Client: The target is the bacterial rRNA small subunit methyltransferase F RNA-binding PUA-like domain-containing protein.

Target sequence: MATNESRRAVSAYLFARFGIPQAILEPYHLFERKKGWFILRKSEEVKNGAHLKISKVGLRASRKVGHFIKPTTRFIQIFGQFATKAVFQLNMTQLKTLVFEGEVPVDPALEKGYVILKMEDDVILGLGFYINGTIRSQLPGKQIRAEMLE

Starting minibinder: MAKVEFYIFNYTLTDQDIIDFYNKAKELLKKHGKLKVIFKLYDDDEDTFDDVTAEVPSIDDFEIILGIIIKGLLPPR

Structure prediction before any mutation:
């Protein structure tokens, strides 16, 4: 289990980088483990299962990558809707470039680091990494399908 | 102890998946009396599996771990 200090640090990062309110995480247990954070929604089943010798419990929420905390694609699909910062809306041309070339030039300068990618109508795609005028794709290859483009 | 692996892709289970997991576990518990259950959750960011394991002596206990997977580990619909 994560300490209160470690939980506060992850929550503070998510708020500082993405503007995700810390209260959004209250329904969840957070666990600090080697290489990152794990999340588990609070439920009666967790209490009822204490006798089962359950191993690692929790869905991975982030990894440490250098000096950055990289949220997982699944975490962003659940919580990305609450972000107010470091969010970039792609048009269809930019999405096609991102998918086929792995990166896309963008006009507004952003802070270096992970950014949440979305389309119109608040469709959350996942993460990119902004550096020097370009967003590099961090989308998992198996989740990007040609049908998302047409 | 008998072992069974259940694979979960895209962090979803259909109703048919749940039925299939339940029926498989029931069959093996009837045959072996106790199971080590391994849920292999596909992590598409790393192209690996995160394992959640439990030792279940009964179908009622299997229902508990399956509930933990569904309610605690999979995203809300």
């Amino acid at each position: 289990m994560a300490t209160n200090e470690s939980r506060r640090a992850v929550s503070a990062y998510l708020f500082a980088r993405f503007g995700i309110p810390q209260a959004i995480l209250e329904p969840y247990h957070l666990f600090e483990r080697k290489k990152g954070w794990f999340i588990l929604r609070k439920s009666e089943e967790v209490k009822n299962g204490a006798h089962l010798k359950i191993s690692k419990v929790g869905l991975r929420a982030s990894r440490k990558v250098g000096h950055f905390i990289k949220p997982t694609t699944r975490f962003i699909q659940i919580f990305g809707q609450f972000a107010t910062k470091a969010v970039f809306q792609l048009n269809m041309t930019q999405l096609k470039t991102l998918v086929f070339e792995g990166e896309v030039p963008v006009d507004p300068a952003l802070e270096k680091g992970y950014v949440i990618l979305k389309m119109e109508d608040d469709v959350i795609l996942g993460l990119g990494f902004y550096i020097n005028g370009t967003i590099r794709s961090q989308l998992p290859g198996k989740q990007i399908r040609a049908e998302m483009l047409e | 102890m008998a072992k069974v692996e259940f694979y979960i892709f895209n962090y979803t289970l259909t109703d048919q998946d749940i039925i299939d997991f339940y029926n498989k576990a029931k069959e093996l518990l009837k045959k072996h009396g106790k199971l080590k259950v391994i849920f292999k959750l596909y992590d598409d960011d790393e192209d690996t599996f995160d394992d959640v394991t439990a030792e279940v002596p009964s179908i009622d206990d299997f229902e508990i771990i399956l509930g933990i997977i569904i309610k605690g580990l999979l995203p809300p619909r």

Consultant: All structures and binding outcomes here are computed predictions, not measurements.

Client: Is the V52->N candidate a stronger or weaker binder than the start?

Consultant: Stronger, by prediction, so it becomes the reference. On the binder's third strand, valine only grazes target I54, S55 and K56. Asparagine rests against target V57 and hydrogen bonds to the G58 backbone, while its neighbours gain backbone bonds to target K53 and K56 and lose some bonding to S55. Better strand pairing may explain the gain.

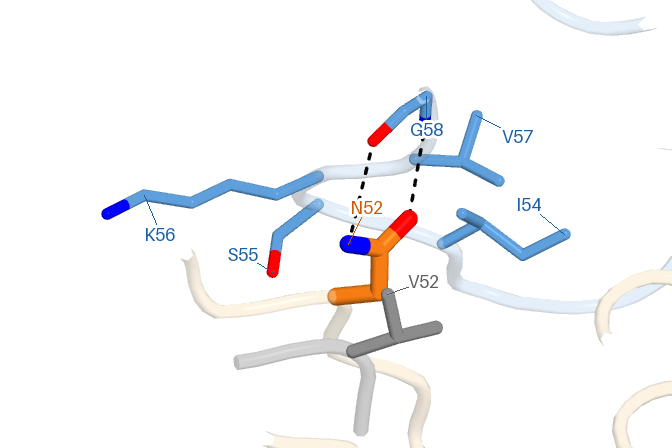
V52->N beside target residues I54 to G58, with the old side chain gray, the new one orange and the target blue. Only one of the repeated predictions is pictured each time, with dashes for its possible hydrogen bonds; a bond that most other predictions lack is treated as absent in the text.

Client: What does L73->V do to affinity?

Consultant: It raises predicted affinity greatly and is carried forward. In the binder's second helix, leucine touches target L40, G58 and L59. Valine keeps the last two, and binder P75 regains a contact with target I78. The shorter side chain probably fits this surface more comfortably.

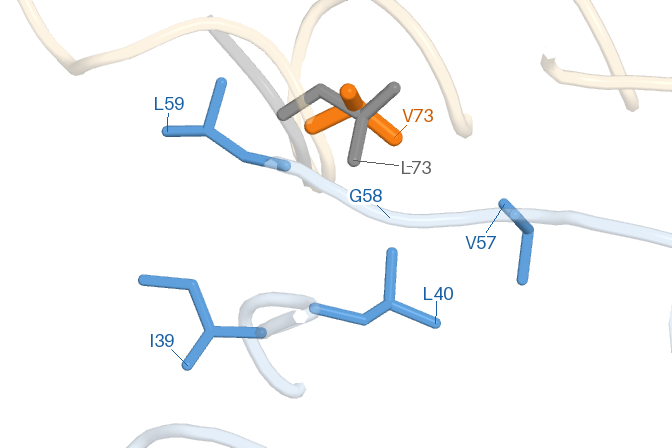
L73->V with target L40, G58 and L59.

Client: I only have budget for improvements. Does E46->L + V73->A qualify?

Consultant: It doesn't; predicted binding goes down. Leucine in the binder's loop touches target R60 and R63, but the salt bridges from binder E46 and D43 to R63 disappear. Alanine keeps target G58 and loses L59. Either lost charge pairing or reduced packing could be responsible.

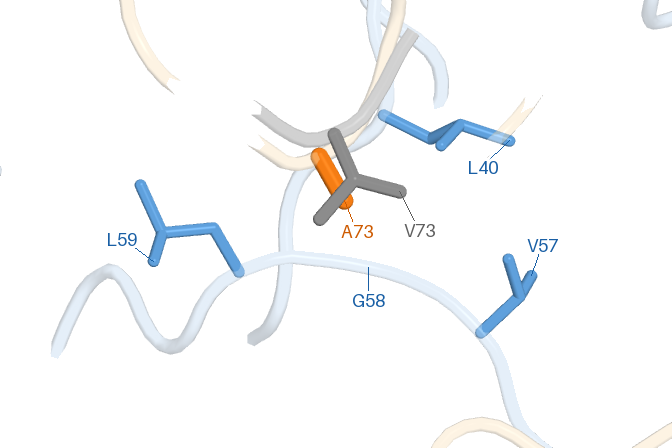
V73->A with target L40, G58 and L59.

Client: Does Y11->P + A54->D loosen the binder's hold?

Consultant: Yes, the predicted hold is far weaker. In the reference, binder Y11 lies against target L59 and R74, and binder A54 against target I54. The candidate cannot be placed reliably, so its contacts are unknown. Removing an aromatic ring and putting a charge beside isoleucine could both hurt.

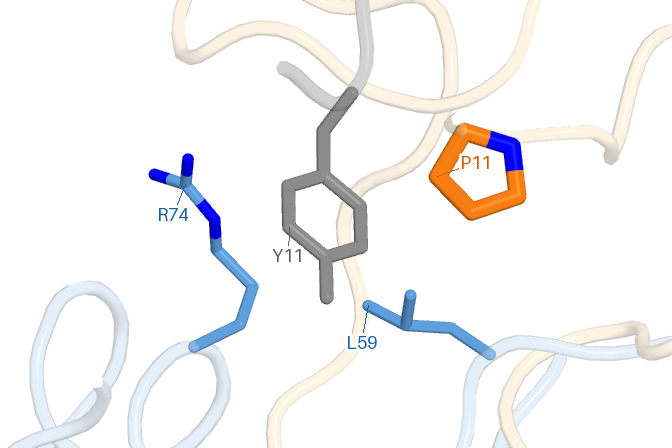
Y11->P, laid onto the reference pose, near target L59 and R74.

Client: Characterise the binding outcome of D44->Q.

Consultant: Essentially unchanged in the predictions, so the reference stays. Both side chains reach from the binder's loop to target P140, and glutamine also touches T73. The negative charge seems dispensable here.

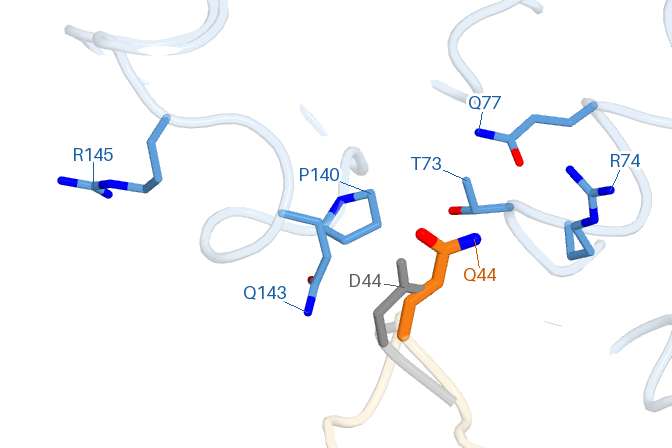
D44->Q with target T73 and P140.

Client: Does Y11->W make a stronger or weaker binder than the reference?

Consultant: A weaker one, as modelled. Tryptophan meets target L59 and R74 just as tyrosine does, so the contacts don't explain the drop.

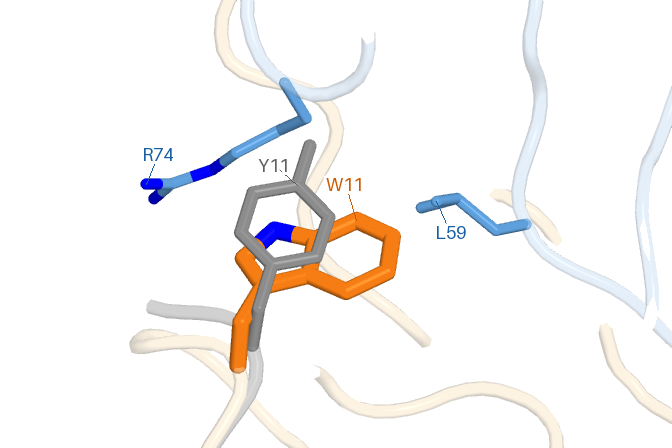
Y11->W with target L59 and R74.

Client: What happens to affinity with G72->Y?

Consultant: It is predicted to fall sharply. This glycine in the binder's second helix makes a backbone hydrogen bond with target R41. Tyrosine keeps it, touches target R41, S43, E45 and V46, and hydrogen bonds to E45. However, binder I68 and K71 lose their packing against that glutamate, suggesting that the ring crowds its neighbours.

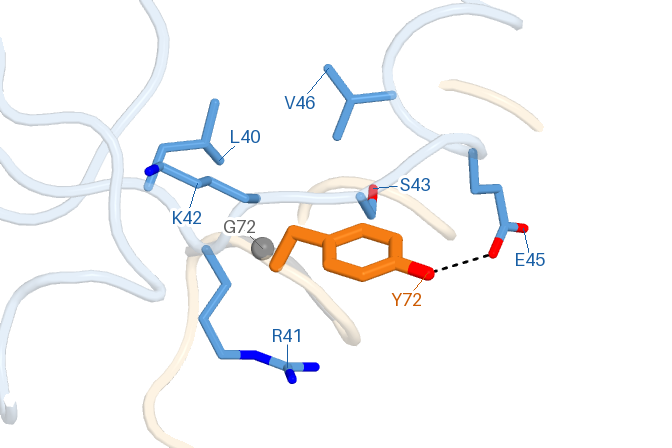
G72->Y with target R41, S43, E45 and V46.

Client: Does E46->A earn a place in my budget?

Consultant: It doesn't; computed binding is flat. Alanine gives up glutamate's salt bridge and hardly reaches target R63, so that charge pair apparently contributes little overall.

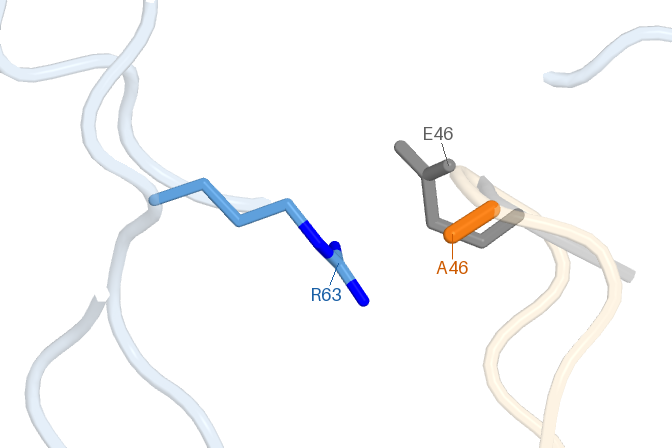
E46->A with target R63.

Client: Does A54->P reduce the hold on the target?

Consultant: Yes, the expected hold drops greatly. Alanine sits against target I54, whereas the proline candidate has no dependable bound structure. Proline lacks a backbone NH and restricts backbone shape, so it may distort the strand that pairs with the target.

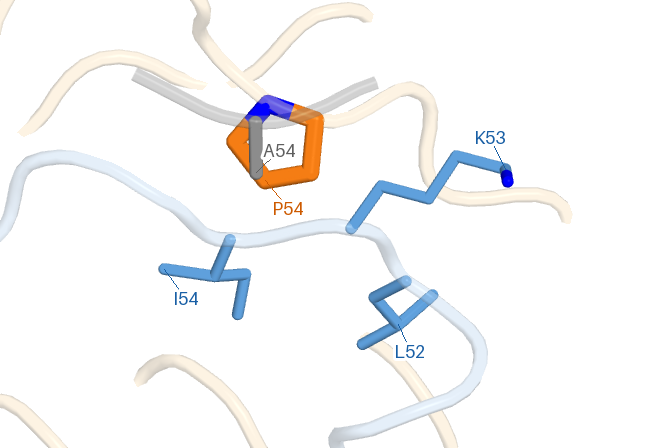
A54->P with target L52, K53 and I54.

Client: How would you describe binding for E46->S + G72->Q?

Consultant: Severely impaired, by prediction. Serine replaces the salt bridge to target R63 with a hydrogen bond. Glutamine loses glycine's backbone bond to target R41, instead touching L40 and bonding to the G58 and L59 backbones, while binder V73 and I65 lose packing. The earlier single mutations make position 72 the likelier cause, though this pair doesn't isolate it.

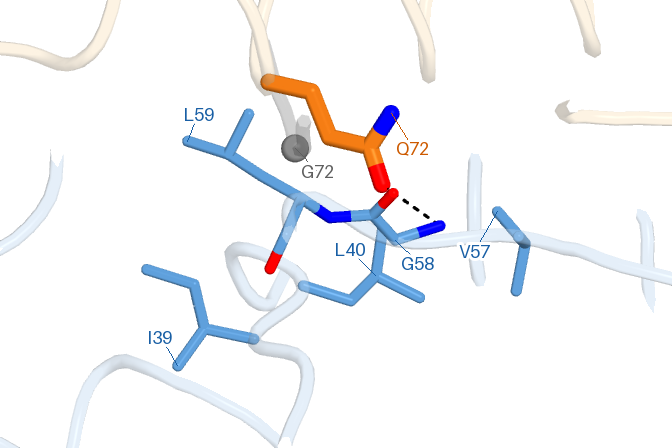
G72->Q near target L40, G58 and L59, with the old binder laid onto the new pose.

Client: Is K71->A stronger or weaker?

Consultant: Neither; it is predicted to bind about equally. Alanine on the second helix still touches target E45, and lysine's salt bridge to it goes at little apparent cost. The reference keeps lysine.

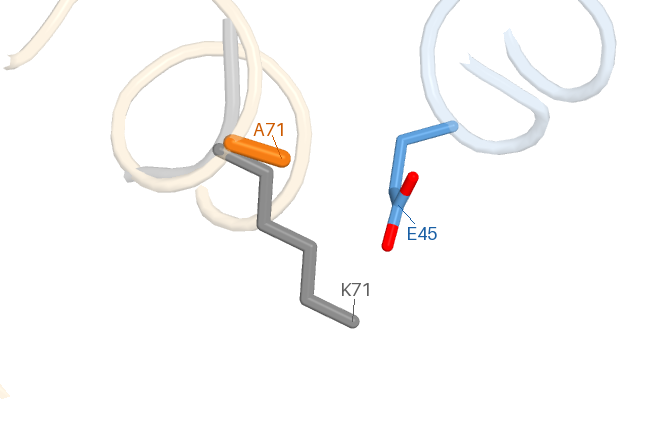
K71->A with target E45.

Client: How does E46->S + D50->L affect affinity?

Consultant: It reduces modelled affinity greatly. Serine leaves target R63 and finds no stable partner. On the third strand, leucine trades aspartate's salt bridge with target R60 for packing against F38 and L59. Since binder position 46 tolerates alanine, I suspect the loss of D50, but that mutation isn't seen alone.

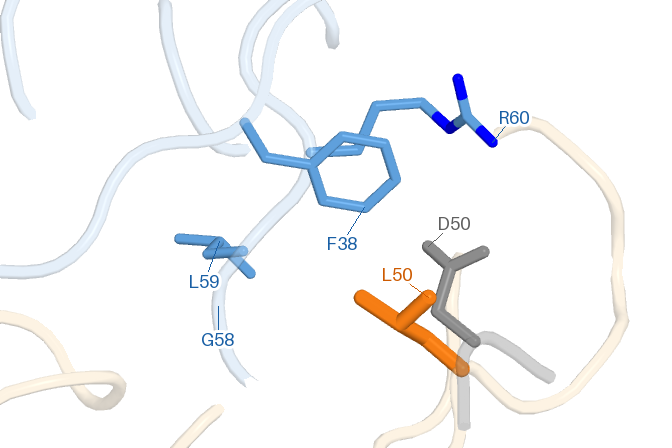
D50->L with target F38, L59 and R60.

Client: Does T53->I + P75->N qualify for the budget?

Consultant: It qualifies; predicted binding goes up, and both mutations enter the reference. Isoleucine, well suited to strands, keeps threonine's backbone bonds to target S55 and K56 and adds packing against K56. Asparagine loses proline's contacts with target R74 and I78, but the backbones of binder L74 and P76 gain hydrogen bonds to target R74 and Y28, respectively. The benefit could come from the strand, the tail or both.

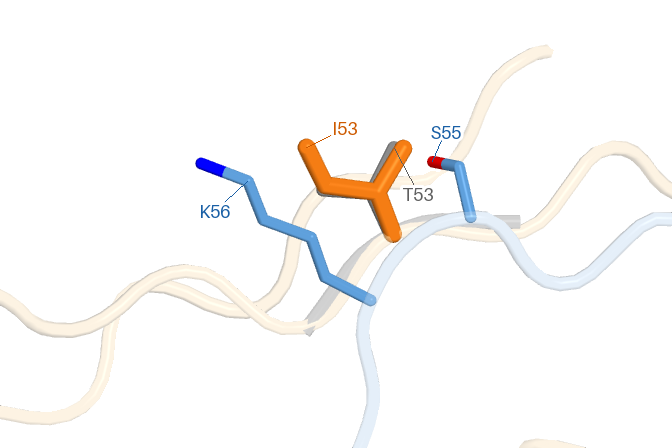
T53->I with target S55 and K56.

Client: Does D45->T + D61->Y weaken the hold?

Consultant: Yes, the computed hold is much reduced. Threonine touches target T73 and P140 but loses aspartate's hydrogen bonds to T73, and neighbouring loop contacts rearrange. On the second helix, tyrosine keeps target L52 but loses the hydrogen bond and packing with H51. Either loss could matter.

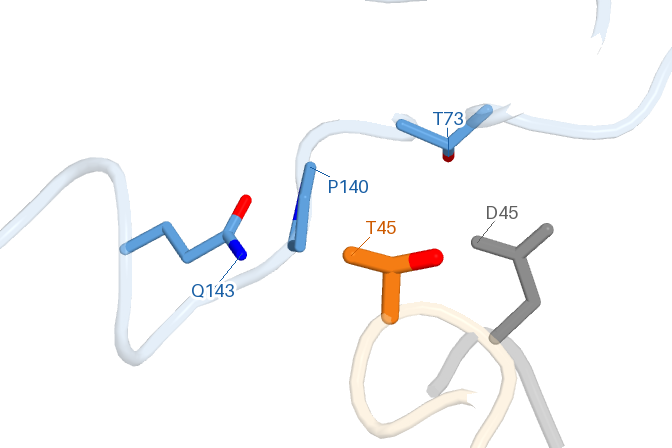
D45->T near target T73 and P140, with the old binder laid onto the new pose.

Client: What is the binding outcome of I53->V?

Consultant: About unchanged, as predicted, so isoleucine stays. Valine preserves the backbone bonds to target S55 and K56 and the packing against K56. Isoleucine's extra carbon appears unnecessary.

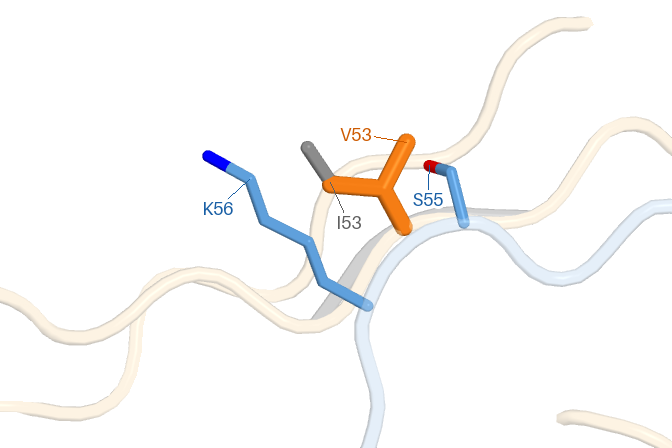
I53->V with target S55 and K56.

Client: Is D43->R stronger or weaker than the reference?

Consultant: Weaker, in the predictions. Aspartate on the binder's second strand only brushes target R60 and R63. Arginine gains packing against target R60 and T72 but brings positive charge close to both target arginines, and repulsion probably outweighs the added contact.

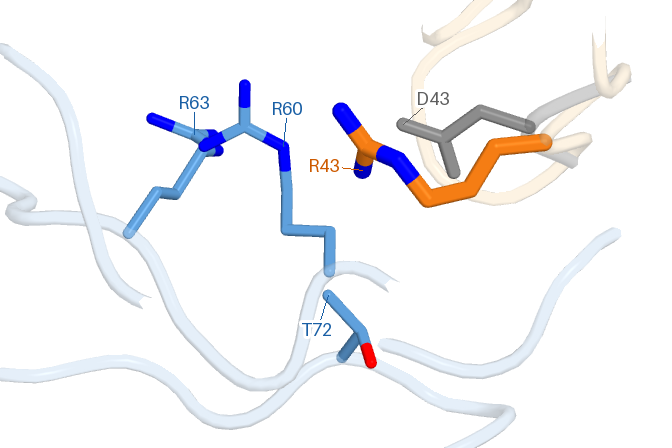
D43->R with target R60, R63 and T72.

Client: What does D45->N do to affinity?

Consultant: It lowers predicted affinity. Asparagine lies against target T73 and P140 without aspartate's hydrogen bonds to the T73 side chain and backbone. Binder E46 shifts to bond with that backbone, and binder D44 loses target P140. As asparagine is similar in size, the carboxylate itself seems to anchor this loop.

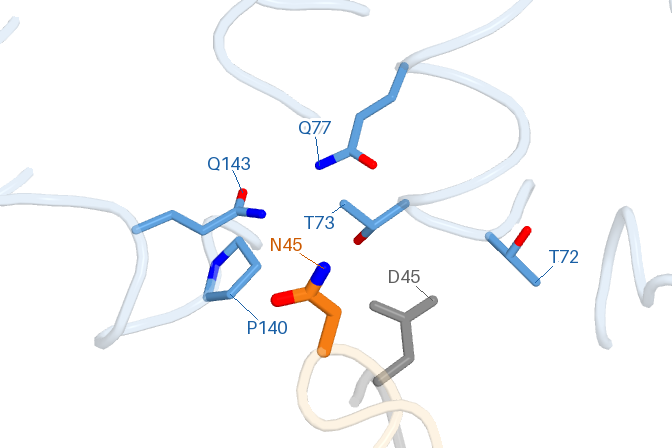
D45->N with target T72, T73 and P140.

Client: Which candidate is best overall?

Consultant: V52->N + T53->I + L73->V + P75->N, which has a confidently modelled interface and is predicted to bind far better than the start.

Its sequence: MAKVEFYIFNYTLTDQDIIDFYNKAKELLKKHGKLKVIFKLYDDDEDTFDDNIAEVPSIDDFEIILGIIIKGVLNPR

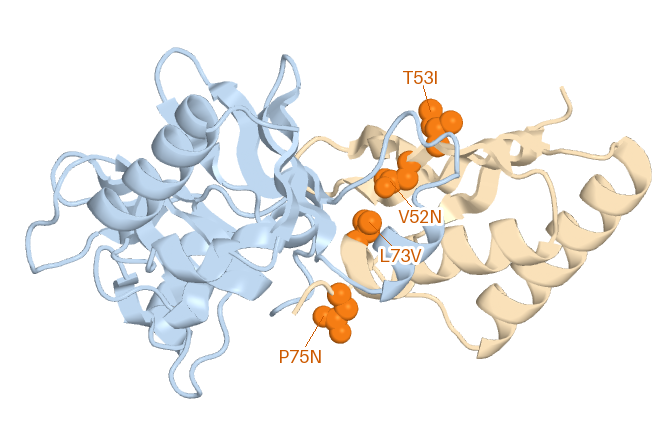
The final complex, with the target pale blue, the binder pale orange and side chains that differ from the start as orange spheres.

Client: What does this target want from a binder?

Consultant: The predictions favor a binder strand paired with the backbone of target K53, S55 and K56. It carries asparagine at 52 to reach target G58, isoleucine or valine at 53, and alanine at 54. On the binder's second helix, they favor glycine at 72, bonded to target R41, and a compact valine at 73 against target G58 and L59. Binder I64, I65 and I68 add nonpolar packing, though no candidate varies them.

In the binder's loops, tyrosine is preferred at 11, and aspartate at 45 for bonding to target T73. Binder D50 and D61 look worth keeping, as does N75, though their evidence comes only from paired mutations. The charges at binder 44, 46 and 71 each appear optional.

The predictions disfavor proline at binder 54, bulk at 72, tryptophan at 11, and positive charge at 43 near target R60 and R63. Extra contacts are no guarantee of better predicted binding when they displace existing ones or bring like charges together.